# Designing a minibinder against an ArnR1-like winged helix domain

How do you get a small helical protein to cover a surface that is greasy in places and charged in others? This site mixes aromatic and sulfur-containing side chains with acidic and basic ones, spread over strands, loops and helices. A binder has to shield the nonpolar parts from water without leaving polar groups buried and unpaired.

The target is an ArnR1-like winged helix-turn-helix domain-containing protein from Planctomycetia, possibly just one domain of it.

Target sequence: MNRLLPKPQRSVLRTFHQYLMEPREMLCFWGAGWDKHHLALEELVEKELLVREKRPGAYSLTKAGFEMMRECERTGA

Starting 77-residue binder: SEELQEKFREAFLKKVSEEIKGKSEEEAEEIAKEVFFEEIDKMKEEYPELKESEEFHIFLNILPRIVARALKKLYAQ

The two are predicted to dock like this:
Amino acid sequence: MNRLLPKPQRSVLRTFHQYLMEPREMLCFWGAGWDKHHLALEELVEKELLVREKRPGAYSLTKAGFEMMRECERTGA
Amino acid sequence: SEELQEKFREAFLKKVSEEIKGKSEEEAEEIAKEVFFEEIDKMKEEYPELKESEEFHIFLNILPRIVARALKKLYAQ
């Protein structure tokens, strides 16, 4: 049984899902979107579910992040 | 606007197609990311209103995914 991620982190993964992102594909967060999500983004990097790209505000899924994103969608979390 | 999205797409794809000639898939992926942000910076400098355009930012999160997937097909033979 996986523990559910905190809601802010699940919201970030849902954003990647909405863009149909696969591992290593870059998603950029600008302005208010970055302000809203930046703590959750950095927490997901710390958990190795995302990778911080070279440019500020750009992140990509690791393979583990992609699998977690799909599990969150499956469980309705 | 659609006109600015098309201007960006044309400039971005032209520069990527020219710069990836003779490069490996890994080099082409890195080149595409570098060109992407360079062309964004140029566009936002020339058209400052794009810095706050949600429509343009959504477009910018769709296009590099399309290019990344096209590169994978190109190098897969």

Every structure here, and every gain, loss or tie, is a computational estimate rather than a measurement. Each mutant is built on and compared with the current lead, initially the starting binder.

## 1. Phe37 to Met

Phe37, on binder helix 2, lies against the target's Met26, Cys28 and Arg55. Predicted binding deteriorates sharply after the change to Met, and no reliable bound arrangement emerges. A flexible chain probably cannot replace a broad, rigid ring spanning these residues.

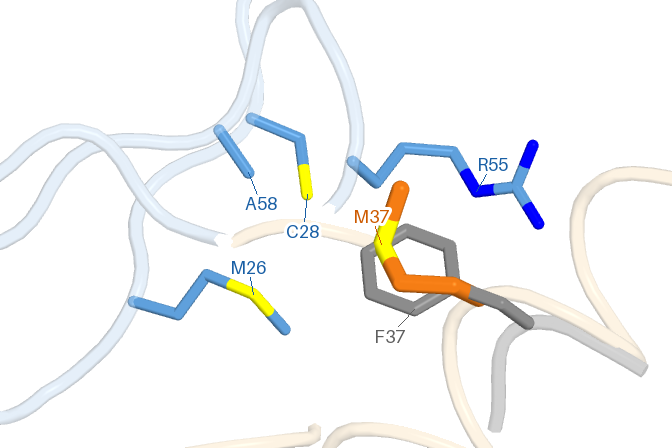
Binder Phe37 to Met near target Met26, Cys28 and Arg55, with the old side chain gray, the new one orange and target residues blue. The close-ups each come from a single predicted structure, whose polar contacts are dashed; the text follows the consensus of the predictions, so the two can differ.

## 2. His57 to Phe

His57, on binder helix 4, rests against target Trp30. With Phe here, the modelled hold on the target loosens greatly, and the binder's placement becomes uncertain. Aromatic character alone is apparently not enough, so histidine's smaller size or polar nitrogens may matter.

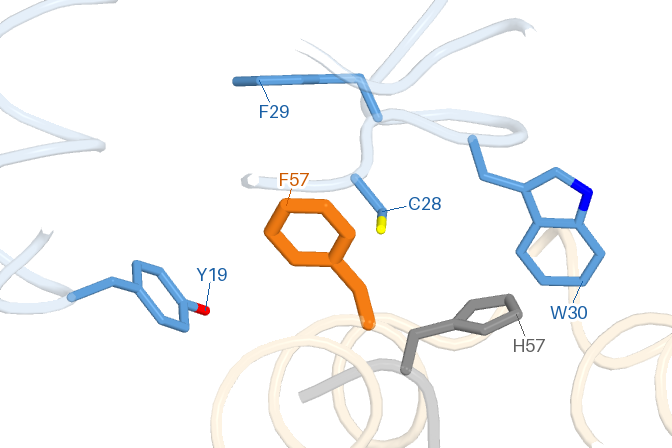
Binder His57 to Phe, with target Tyr19, Cys28, Phe29 and Trp30.

## 3. Leu60 to Phe

Leu60, a turn further along binder helix 4, also meets target Trp30. With Phe in its place, the binder is predicted to grip far worse. There is no dependable complex to inspect, but the larger ring may crowd the tryptophan.

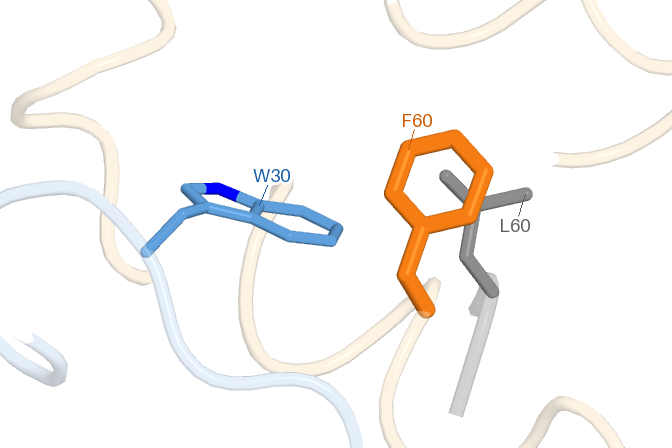
Binder Leu60 to Phe beside target Trp30.

## 4. Lys33 to Leu, Lys44 to Phe, Asn61 to Phe

On binder helix 2, Lys33 forms a salt bridge with target Glu53, and Lys44 grazes target Trp30. On helix 4, Asn61 sits against the target's Tyr19, Leu27, Cys28 and Trp30 and hydrogen-bonds to the Cys28 backbone.

In this mutant, the computed hold is far weaker, with no settled binding geometry. Losing the salt bridge and hydrogen bond is a plausible cause, though the three changes cannot be separated here.

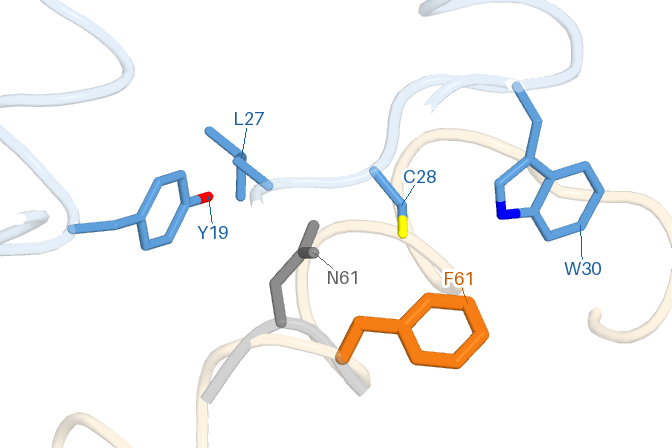
Binder Asn61 to Phe among target Tyr19, Leu27, Cys28 and Trp30.

## 5. Phe36 to Leu, Ile62 to Leu, Arg65 to Leu

Phe36, on binder helix 2, contacts target Met26. On helix 4, Ile62 leans on target Tyr19, and Arg65 hydrogen-bonds to that tyrosine's backbone.

Together these changes seem to hurt predicted binding badly, leaving the complex poorly defined. Leucine's side chain cannot make the hydrogen bond, and the altered shapes at 36 and 62 may also cost something.

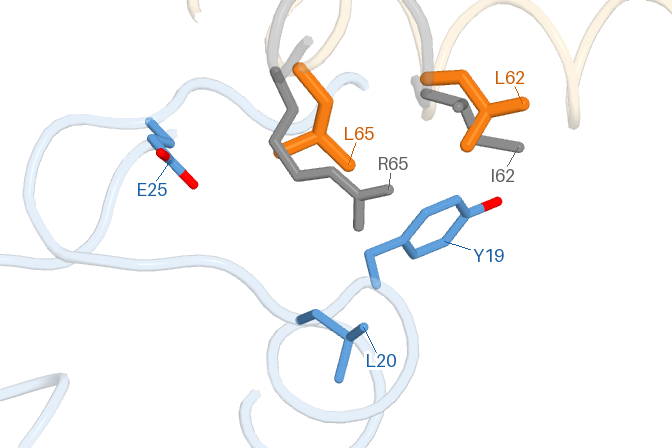
Binder Arg65 to Leu and Ile62 to Leu, overlaid on the earlier design's pose, with target Tyr19, Leu20 and Glu25.

## 6. Ile40 to Val

Ile40, on binder helix 2, only brushes target Trp30. Predicted binding improves after the change to Val, and this mutant becomes the current lead.

Val40 makes no consistent contact with the target, so the contacts do not explain the gain. Removing one carbon might let neighbouring side chains settle more comfortably.

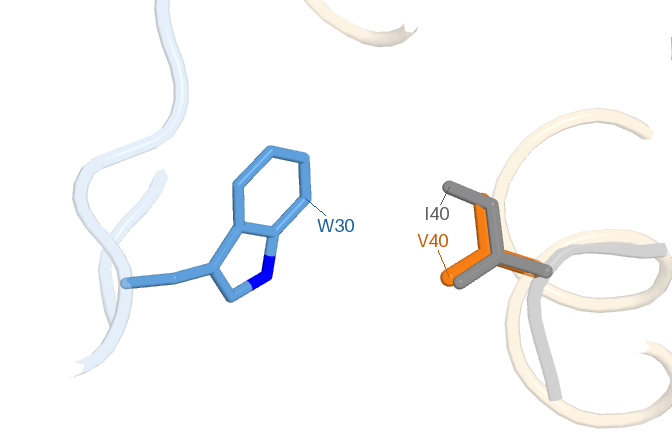
Binder Ile40 to Val near target Trp30.

## 7. Glu30 to Ala, Lys33 to Arg, His57 to Lys

Glu30, on binder helix 2, pairs with target Lys54. In the current lead, Lys33 touches target Met26 as well as pairing with Glu53, and His57 meets target Trp30.

With these changes, the predicted hold loosens drastically, and the binder cannot be placed reliably. Alanine forfeits a salt bridge and Lys57 gives up a ring, either of which could contribute.

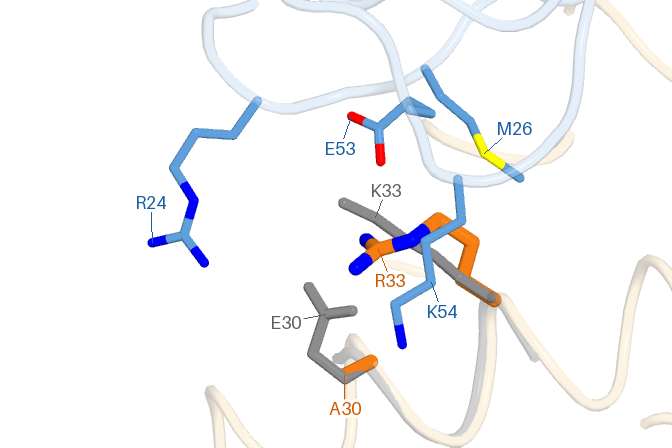
Binder Lys33 to Arg and Glu30 to Ala, overlaid on the earlier design's pose, with target Arg24, Met26, Glu53 and Lys54.

## 8. Lys44 to Phe

Binder Lys44 makes only glancing contact with target Trp30. With Phe here, the binder is expected to grip better, so Phe44 joins Val40 in the current lead.

The new ring lies against Trp30, probably covering the indole better than a charged, flexible lysine can. Elsewhere, binder Arg65 gains contact with target Met21, while binder Glu29 loses a salt bridge to target Arg24. Mutant 4 also contains Phe44, which suggests its trouble lies with Leu33, Phe61 or both.

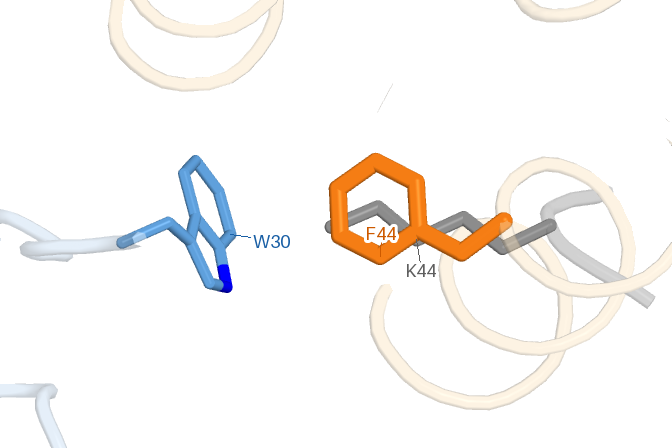
Binder Lys44 to Phe beside target Trp30.

## 9. Lys33 to Gln, Phe44 to Leu, Tyr75 to Phe

Binder Lys33 contacts target Met26 and Glu53, and Phe44 covers target Trp30. Tyr75, near the end of binder helix 4, has no lasting target contact.

In this mutant, the modelled hold is much weaker, and no trustworthy complex results. The lost charge at 33 and lost ring at 44 are likelier causes than the change at 75, though none is isolated.

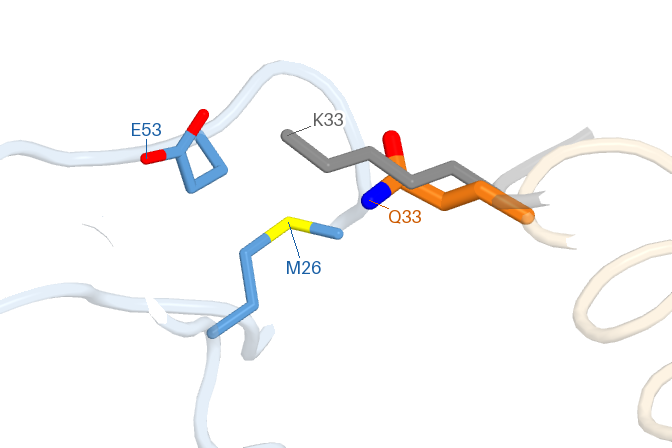
Binder Lys33 to Gln, with target Met26 and Glu53.

## 10. Asn61 to Gln

In the current lead, Asn61 nestles against target Tyr19, Leu27 and Cys28, hydrogen-bonding to the Cys28 backbone. The change to Gln seems to hurt severely in the prediction, and the binding geometry becomes unclear.

Glutamine keeps the amide but adds a methylene. Because a backbone partner has little freedom to move, this position probably needs both the polar group and the exact reach.

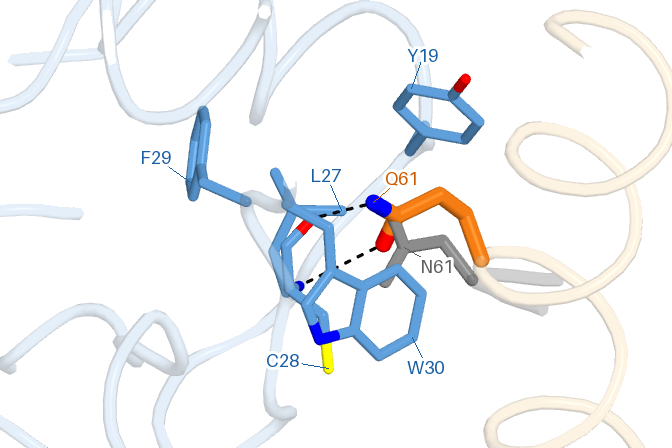
Binder Asn61 to Gln among target Tyr19, Leu27, Cys28 and Trp30.

## 11. Lys51 to Ser, Ile58 to Val, Leu60 to Met

Lys51, on binder helix 3, skims target Gly31. On helix 4, Ile58 lightly touches target Tyr19, and Leu60 presses against target Trp30. Predicted binding deteriorates after these changes.

Ser51 has no regular contact, Val58 still grazes Tyr19, and Met60 still meets Trp30. Such similar contacts leave the loss largely unexplained, although methionine's flexibility may play a part.

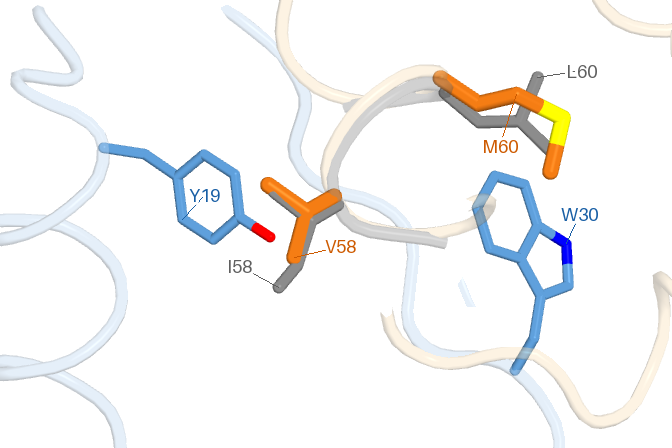
Binder Leu60 to Met and Ile58 to Val, with target Tyr19 and Trp30.

## 12. Phe37 to Asp, Val40 to Ile, Asn61 to Tyr

Binder Phe37 spans target Met26, Cys28 and Arg55, Val40 now just reaches target Trp30, and Asn61 bonds to the target's Cys28 backbone.

With these changes, the computed hold loosens greatly, and the binder finds no convincing position. Aspartate could in principle pair with Arg55, but it removes a large nonpolar surface, and tyrosine is probably too bulky at 61.

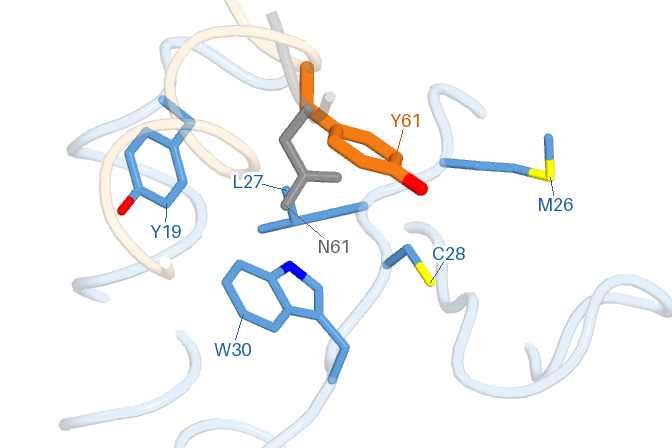
Binder Asn61 to Tyr among target Tyr19, Met26, Leu27, Cys28 and Trp30.

## 13. Phe37 to Val, Ile58 to Phe, Asn61 to Leu

Binder Phe37 and Asn61 both engage the target strand carrying Cys28, while Ile58 brushes target Tyr19. With these replacements, the binder is predicted to grip far worse, and its placement is unreliable.

All three new side chains are hydrophobic, but that is unlikely to make up for valine's smaller surface or leucine's missing amide.

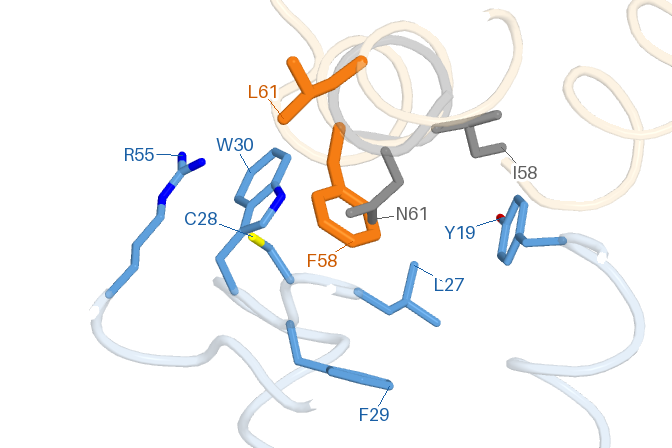
Binder Asn61 to Leu and Ile58 to Phe, with target Tyr19, Leu27, Cys28 and Trp30.

## 14. Lys33 to Glu, Phe36 to Leu, Arg65 to Tyr

Binder Lys33 pairs with target Glu53, and Phe36 now touches target Met26 and Trp30. Binder Arg65 bonds to the target's Tyr19 backbone and lies along its Met21.

In this mutant, the predicted hold is far weaker, without a well-defined complex. Glu33 would face a like charge, so repulsion is one suspect, alongside lost packing at 36 and altered hydrogen-bond geometry at 65.

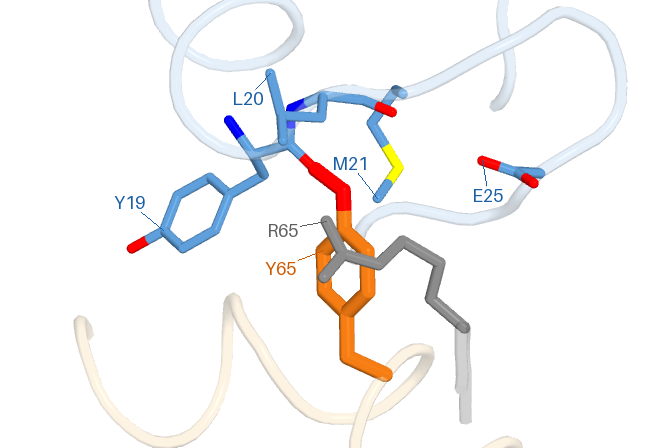
Binder Arg65 to Tyr, with target Tyr19, Leu20, Met21 and Glu25.

## 15. Ile58 to Thr, Pro64 to Met, Arg65 to Lys

All three sit on binder helix 4. Ile58 grazes target Tyr19, Pro64 has no persistent contact, and Arg65 engages the target's Tyr19 backbone and Met21. The changes seem to help predicted binding greatly, and all are carried into the current lead.

Thr58 both rests against Tyr19 and hydrogen-bonds to it. Met64 just reaches target Met26, Lys65 preserves the arginine's contacts, and binder Val40 now sits firmly against target Trp30. The new hydrogen bond may contribute, as may replacing a proline, which lacks the backbone NH that helices use. No single change can be given the credit.

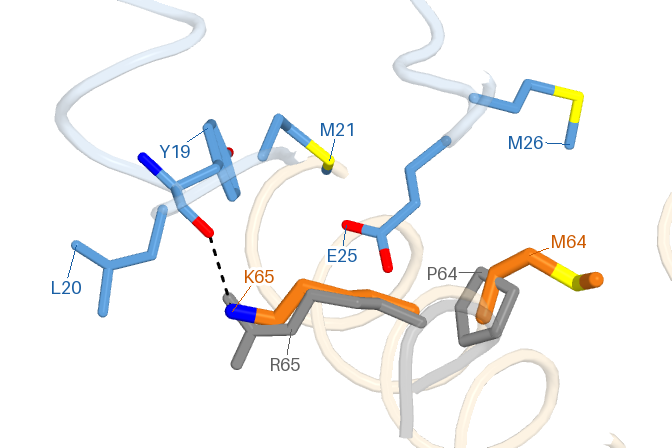
Binder Arg65 to Lys and Pro64 to Met, with target Tyr19, Met21 and Met26.

## 16. Phe36 to Tyr

Binder Phe36 lies against target Met26 and Trp30. Predicted binding remains comparable after the change to Tyr, so the current lead keeps Phe.

Tyr36 retains the Met26 contact but not the one with Trp30. This suggests that the hydroxyl is tolerated and that covering Met26 is the ring's main job.

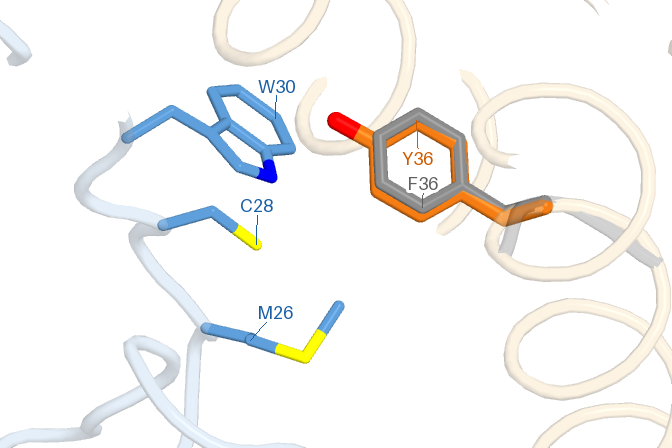
Binder Phe36 to Tyr, with target Met26, Cys28 and Trp30.

## The final design and what this target wants

The best design is mutant 15, which is predicted to bind far better than the start, with a confidently modelled interface. It carries Ile40 to Val, Lys44 to Phe, Ile58 to Thr, Pro64 to Met and Arg65 to Lys.

Final sequence: SEELQEKFREAFLKKVSEEIKGKSEEEAEEIAKEVFFEEVDKMFEEYPELKESEEFHTFLNILMKIVARALKKLYAQ

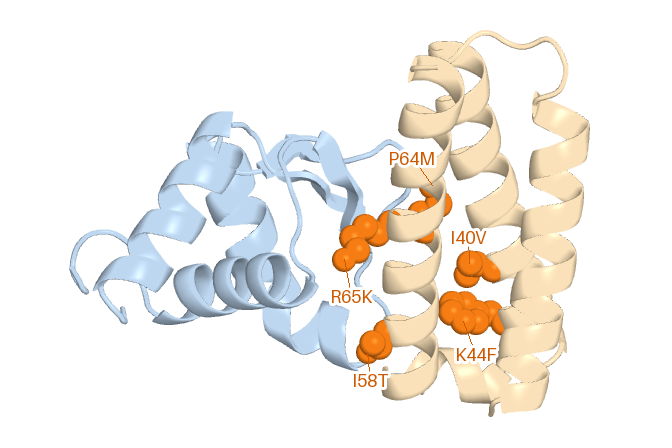
The final complex, with the target pale blue, the binder pale orange and side chains that differ from the start as orange spheres.

The predictions favor a closely fitted cover for target Trp30, made from binder Phe36, Val40, Phe44, His57 and Leu60. Along the target strand from Met26 to Cys28, they favor Phe at binder position 37, Phe or Tyr at 36, and the short amide of Asn61 for the backbone hydrogen bond.

Around target Tyr19, the favored combination is a small hydrogen-bonding Thr58, a nonpolar Ile62 and a long basic side chain at 65, with Met replacing Pro at 64. The binder also keeps its complementary charges: Glu30, Lys33, Asp41 and Arg69 pair with target Lys54, Glu53, Arg55 and Glu25, respectively.

The clearest things to avoid, on these predictions, are removing the ring at 37, putting Phe at 57 or 60, and lengthening Asn61. Disturbing the salt bridges at 30 and 33 also looks risky, although that evidence comes only from combined changes.